The target was a HEAT repeat domain-containing protein from Nonomuraea rubra: MISGRFAAVAPSAPSFDEACESIAREPGAIRSIFPAAARRWGGGPSLFEGWGVEDVTRVLLVAALPLTGDDLAAEVEALYRAGGADEKRAVLLALALLGDELGDRALALVLDALGTDEPHLVTAALGAYAARWLPPGADPRARPPCPPAGTAPGFDDDRRP

The starting design was a 63-residue minibinder: MLSEEEARALIEAFLDDAEERIELLESILRNPDDYDEDFIELARESLRRDRKAAKELREARRA

Computed backbone of the complex, before any changes:
């Protein structure tokens, strides 16, 4: 058996299936369902290191969106920007499941998360989606390879020039 | 409810995600002078946690 742990991810309560069906029928329903997921379906011990039931449940709600391309990216971005840290983290983790449908359209969210001081967001951003779509020189956490060589000190004083 | 097939697919996806993150973190740690010390400490702790998560996911997949 794969694991009884993941049986808890899709709670036996019919309300999760109904929520996914509502999202599939009307994508905007996710806006009220997604923030409430921890209260409705979360709790208990973690499923595996760093992952609670509510995190995977939120990922599954995003996966229920009947959207592709620009429409999917717009909805995912809206959830990220309106959400608190737990919700932002869940969106970033969901990107690993949505990569083919999104292409590089969610890179702005990865870059936003990498620019924060929130350890859990930074690490969530560094997953399979980033490995596939984030260009190697684009990591905002990296130091410049050397000081900007083209900046002359007096040039910025400018026209006291 | 998740079927056994759906649970297997999720475990595979999360394991792949954790393994990619581990590779990125290892690459960061091979070049520590390219990053702030605070970020390097974050990367070390994250790597420890992601290795544990990947181990747990492999165990779940095997069961």
């Amino acid at each position: 058996m794969i694991s009884g742990r993941f049986a808890a991810v899709a709670p036996s309560a019919p309300s999760f299936d109904e929520a996914c069906e509502s999202i599939a029928r009307e994508p905007g329903a996710i806006r009220s369902i997604f923030p409430a997921a921890a209260r409705r379906w979360g709790g208990g011990p973690s499923l595996f290191e760093g992952w609670g039931v509510e995190d995977v449940t939120r990922v599954l709600l995003v996966a229920a969106l009947p959207l592709t391309g620009d429409d999917l990216a717009a909805e995912v971005e809206a959830l990220y920007r309106a959400g608190g840290a737990d919700e932002k983290r869940a969106v970033l983790l969901a990107l690993a499941l949505l990569g083919d449908e999104l292409g590089d359209r969610a890179l702005a969210l990865v870059l936003d998360a990498l620019g924060t001081d929130e350890p859990h967001l930074v690490t969530a951003a560094l997953g399979a989606y980033a490995a596939r779509w984030l260009p190697p020189g684009a990591d905002p956490r990296a130091r410049p390879p050397c000081p900007p060589a083209g900046t002359a000190p007096g040039f910025d004083d400018d026209r006291r020039p | 409810m998740l079927s056994e097939e759906e649970a297997r697919a999720l475990i595979e996806a999360f394991l792949d995600d954790a393994e990619e993150r581990i590779e990125l973190l290892e690459s960061i740690l091979r070049n520590p002078d390219d990053y702030d010390e605070d970020f390097i400490e974050l990367a070390r702790e994250s790597l420890r946690r992601d290795r544990k998560a990947a181990k747990e996911l492999r165990e779940a997949r095997r069961a």

No binder described here was made or assayed; both the structures and the effects on binding are predictions.

The binder laid two helices across a largely nonpolar site. Its first helix ran from target F6, F48, W51 and L60 to the stretch between T123 and A131. Its connecting loop followed target R141 to R143, and its second helix returned past target V122 and P119 to E49 and F48. All mutations were in the binder, and each mutant was compared with the baseline, the best design up to that point.

## Mutant 1: E4 and L10

With E4->M and L10->A, the design ranked far worse. In the first helix, binder L10 had rested against target L60, while E4 had only grazed the target's N-terminus. The mutant could not be placed reliably. Alanine may have been too short to cover L60, although the two mutations were not tested apart.

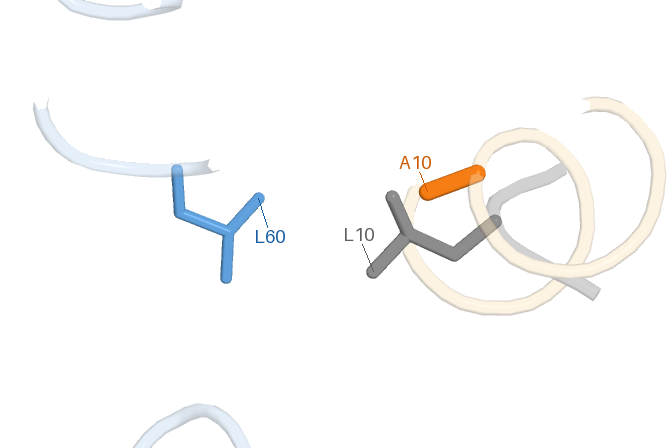
L10->A beside target L60, with the mutant overlaid on the baseline pose, the old side chain gray, the new one orange and the target residue blue. Each close-up shows one of several predicted models, with close polar atoms joined by dashes; some don't hold up in repeat predictions, and the text doesn't count them.

## Mutant 2: L25 and D33

L25->Q and D33->H were predicted to weaken binding greatly. Before and after, these positions made only glancing contact with target L126 and R143, respectively. Yet the binder shifted: despite some new contacts, its E20 and L24 left target A131, and its R21 no longer lay against target T123. The local contacts did not explain the shift.

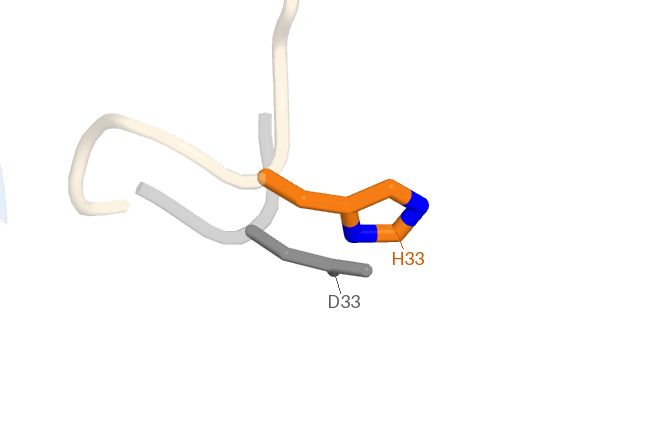
D33->H, with no target residue near enough to be shown.

## Mutant 3: R8 and L42

Predicted affinity was much lower after R8->Q and L42->D. Binder R8 had touched target I2, and L42, in the second helix, had covered target P119 and V122. No dependable binding mode emerged. Burying a carboxylate against nonpolar side chains costs hydration, which makes D42 a plausible, though unisolated, cause.

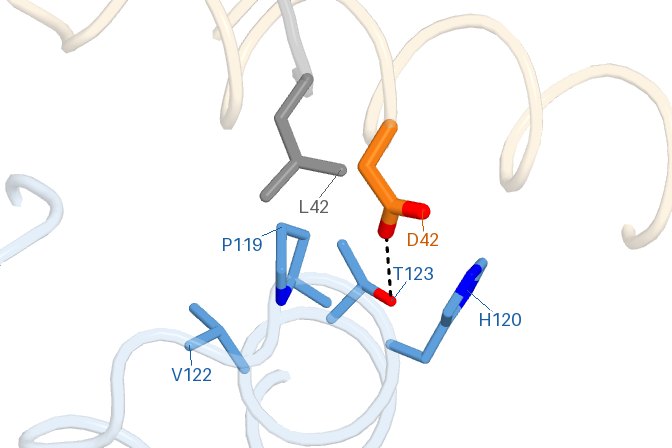
L42->D with target P119, H120, V122 and T123.

## Mutant 4: F14 and D34

The pair F14->M and D34->R ranked better and became the baseline. Binder M14 kept the phenylalanine's contacts with target F48 and W51 but gave up V56 and V59; a flexible thioether may have fitted those rings more easily. In the loop, binder R34 retained the backbone pairing with target R143, added a hydrogen bond to that backbone and reached target P145. Binder M1, L2 and A7 also gained contacts, while R49 lost its hydrogen bond to target H120. Either mutation could have supplied the benefit.

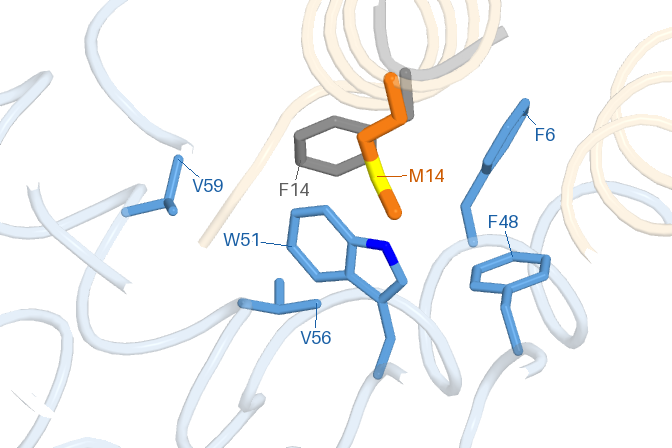
F14->M among target F6, F48, W51, V56 and V59.

## Mutant 5: L24 and E56

Together, L24->Q and E56->L were predicted to impair binding severely. Binder L24 had lain against target L126 and A131; glutamine kept A131 but traded L126 for a hydrogen bond to the G127 backbone. Binder L56 still met target F48 but could not reproduce the glutamate's hydrogen bond to the target E49 backbone. Both exchanges may have mismatched the local polarity.

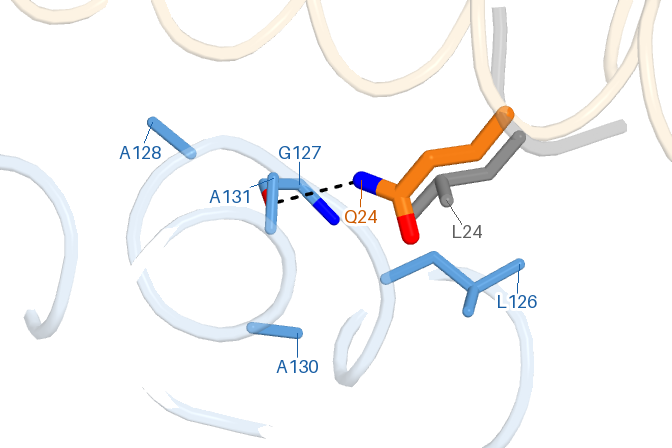
L24->Q near target L126, G127 and A131.

## Mutant 6: D17 and E56

The mutant carrying D17->N and E56->Q ranked worse. Binder N17 preserved the contact with target A96 and the hydrogen bond to the A128 backbone, and binder Q56 preserved the interactions with target F48 and E49. Each mutation removed a negative charge, and binder E20 and L24 lost touch with target A131, but the contacts at the mutated positions offered no clear explanation.

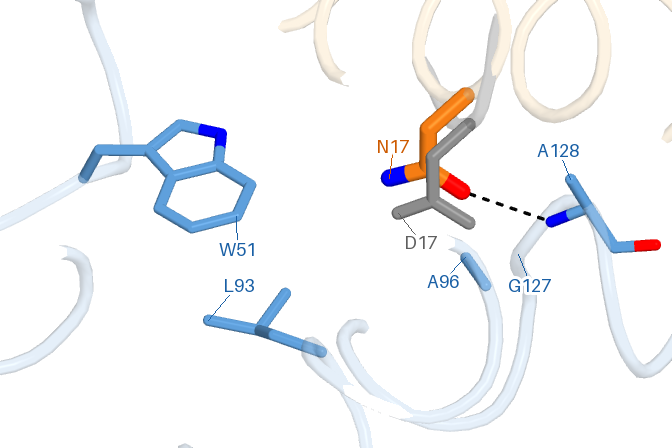
D17->N near target L93, A96 and A128.

## Mutant 7: E56 and A63

E56->Q with A63->Q was predicted to strengthen binding, and both were carried forward. Binder Q56 stayed against target F48 and hydrogen-bonded to the backbone of target L47 as well as E49. An amide can donate hydrogen bonds, which may suit this loop better than a carboxylate. Position 63 remained peripheral, brushing target R5. Since E56->Q appeared here too, D17->N became the likelier liability in mutant 6.

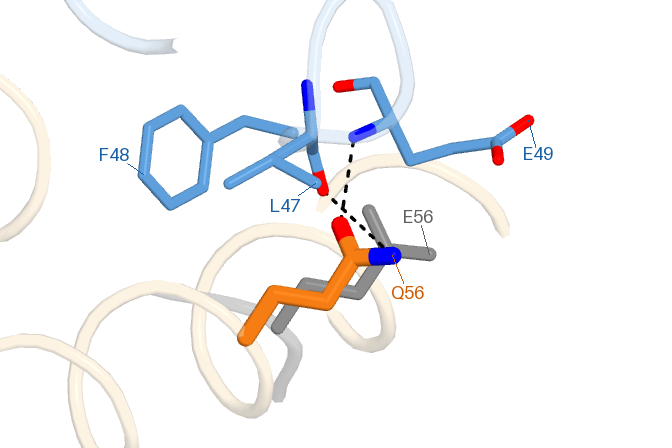
E56->Q beside target L47, F48 and E49.

## Mutant 8: R21 and F39

Combining R21->Q and F39->H lowered predicted affinity sharply. Binder R21 had stretched along target T123, L126 and G127, hydrogen-bonding to the backbone, while F39 had met target V122, L126 and R141. The mutant's placement was uncertain. Glutamine probably lacked the arginine's reach, and histidine offered a smaller, more polar ring, but their effects could not be separated.

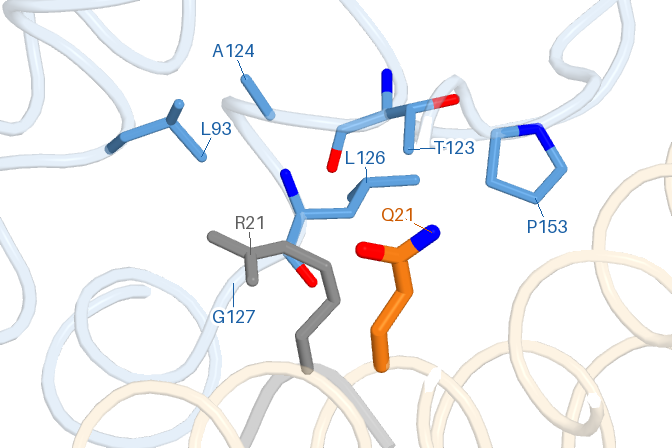
R21->Q with target T123, A124, L126 and G127.

## Mutant 9: D17 and R49

D17->K and R49->A ranked far worse than the baseline. Binder D17 had sat between target A96 and the A128 backbone, and R49 had leaned on target E49. No trustworthy arrangement was found for the mutant. A long, positive lysine may have been a poor substitute for a short hydrogen-bond acceptor, and shortening R49 could have added to the cost.

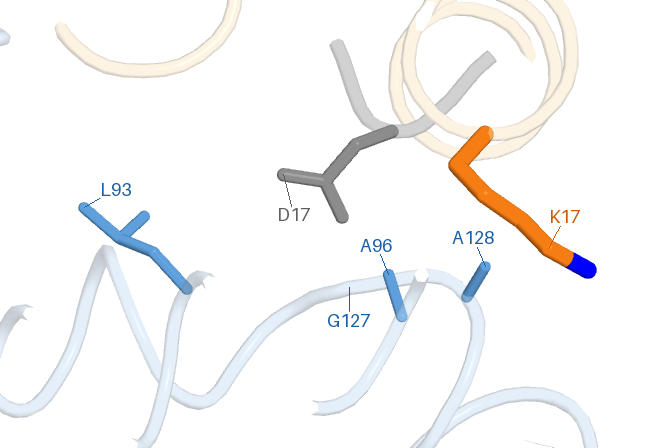
D17->K with target L93, A96, G127 and A128.

## Mutant 10: E4 and D17

Binding was predicted to be much weaker with E4->L and D17->W, and the complex could not be modelled with confidence. Binder E4 had merely skimmed target I2, whereas D17 had hydrogen-bonded to the target A128 backbone. Tryptophan's bulk and the loss of the carboxylate seemed the more probable problem.

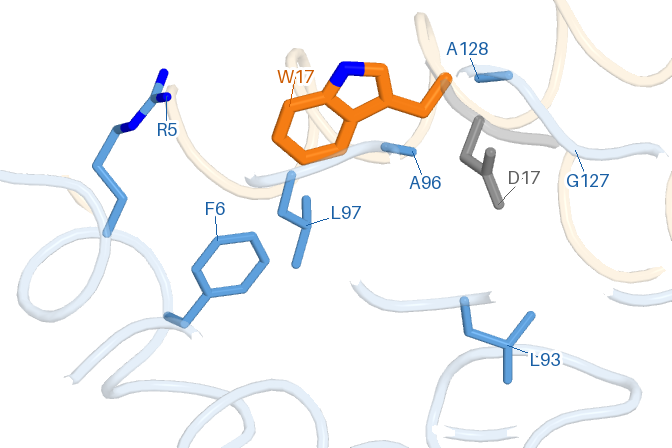
D17->W with target L93, A96, L97 and A128.

## Mutant 11: R34 and K52

R34->M and K52->Y were predicted to impair binding. Binder M34 kept the backbone pairing with target R143 but lost the additional hydrogen bond and the contact with target P145; binder D36 also lost its salt bridge to R143. Binder Y52 still touched target E49 but, being neutral, could not replace the lysine's salt bridge. Weaker charge pairing was a possible cause.

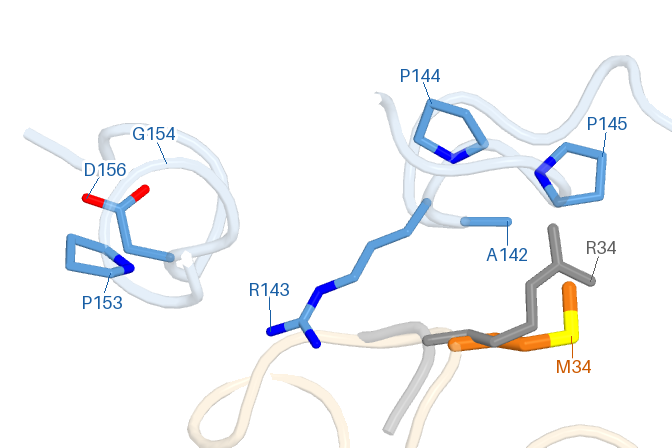
R34->M beside target A142, R143, P144 and P145.

## Mutant 12: E4 and L42

Predicted affinity was essentially unchanged by E4->D and L42->M, and the baseline stood. Position 4 stayed at the fringe, and binder M42 covered target P119, V122 and T123 as leucine had. Set beside the aspartate of mutant 3, this suggested that nonpolar character mattered more here than exact shape.

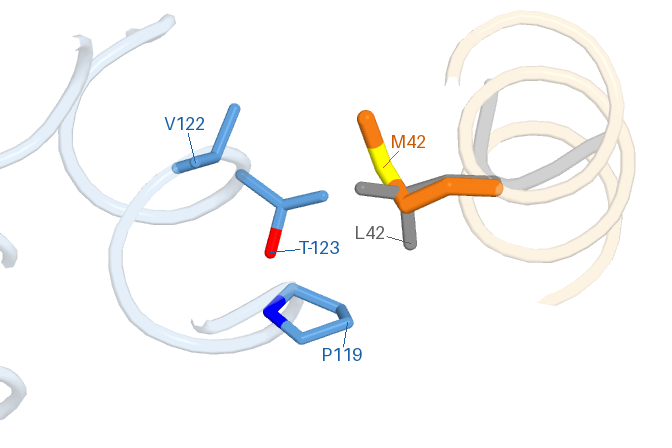
L42->M against target P119, V122 and T123.

## Mutant 13: A7 and R34

With A7->E and R34->D, the design ranked about the same and was not adopted. Binder E7 reached target I2 in addition to F6. Binder D34 kept only the backbone pairing with target R143, while D36 lost its salt bridge and L10 parted from target L60. Either these losses were cheap or the new contact offset them.

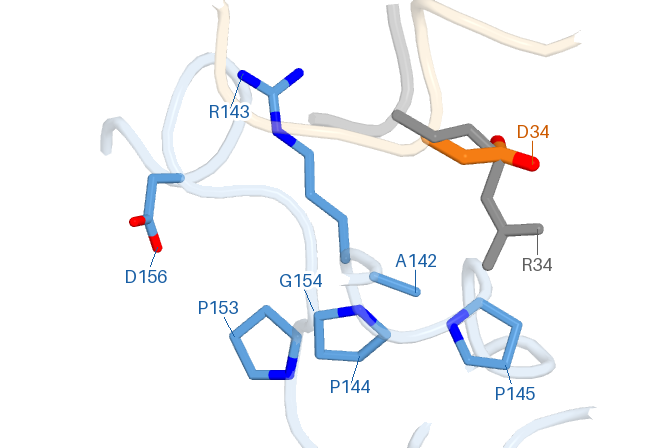
R34->D beside target R143, P144 and P145.

## Mutant 14: R34 and R49

R34->D and R49->S left predicted binding much as it was, so neither was kept. Binder D34 made no persistent contact, and S49 only brushed target E49 and G50, although binder L10 gained target L97. Both arginines thus appeared dispensable. By inference, this pointed toward F14->M for the gain in mutant 4 and K52->Y for the loss in mutant 11.

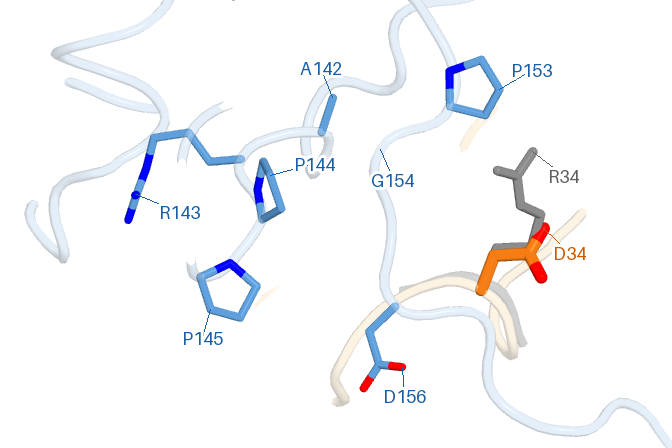
R34->D with the target segment from A142 to P145.

## Mutant 15: M14 and R30

A large drop in predicted affinity followed M14->L and R30->G. Binder L14 still met target F48 and W51, and position 30 had no lasting contact before or after; binder L2 did lose target L60. These contacts hardly explained so large an effect. Glycine may have destabilized the end of the first helix, or branched leucine may have fitted the rings less well.

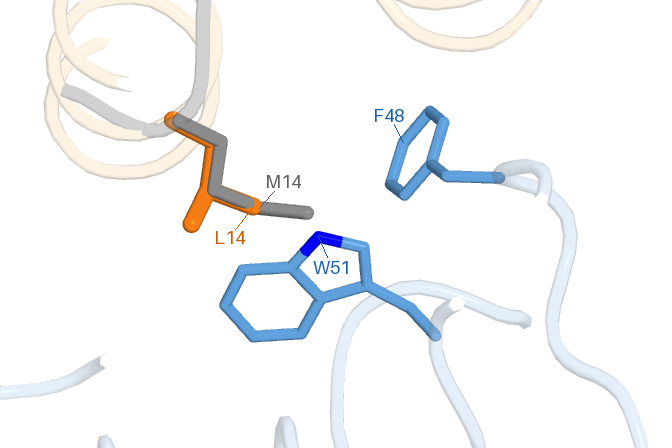
M14->L against target F48 and W51.

## Mutant 16: I28 and F39

I28->T and F39->L ranked far worse. Binder T28 lost the isoleucine's faint contact with target L126, and L39 kept target R141 but no longer reached V122 or L126. Binder L24, R34 and S46 also lost contacts. As in mutant 8, the result was consistent with a need for a large nonpolar ring at position 39, without isolating it.

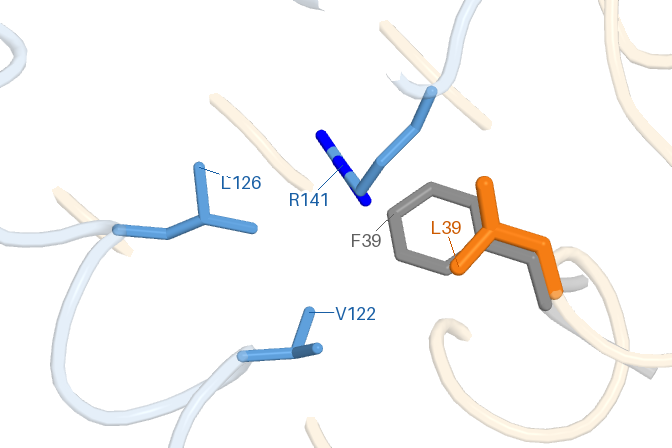
F39->L with target V122, L126 and R141.

## What the target asked of a binder

The best design was mutant 7, which carried F14->M, D34->R, E56->Q and A63->Q and ranked far better than the start, with a confidently predicted interface: MLSEEEARALIEAMLDDAEERIELLESILRNPDRYDEDFIELARESLRRDRKAAKQLREARRQ

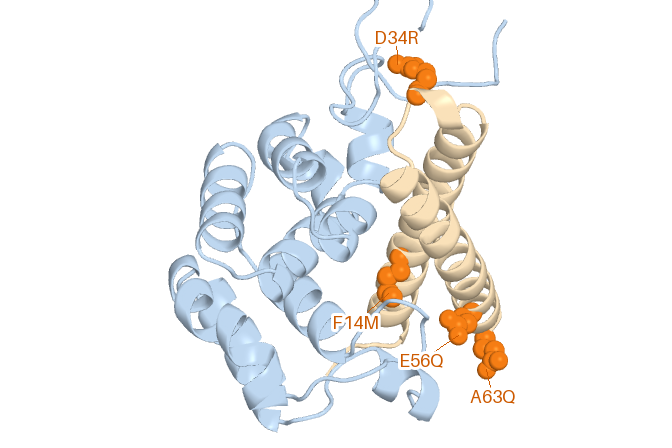
The final complex, with the target pale blue, the binder pale orange and the side chains that differ from the start as orange spheres.

Because mutations came in pairs, the preferences of individual positions remained inferences. The predictions favored nonpolar binder side chains over the target's nonpolar patches: L10 at L60, M14 at F48 and W51, L24 at L126 and A131, F39 at V122 and L126, and leucine or methionine at position 42 over P119 and V122.

They also favored polar groups matched to the target's exposed backbone, with binder D17 at A128, R21 at T123 and L126, and Q56 at L47 and E49, along with a positive K52 opposite target E49. Binder positions 4, 7, 34, 49 and 63 tolerated at least some change. The predictions argued against replacing D17 or R21, shrinking L10 or F39, putting polar groups at positions 24 and 42, and assuming that residues with little target contact, such as binder L25, R30 and D33, were free to vary.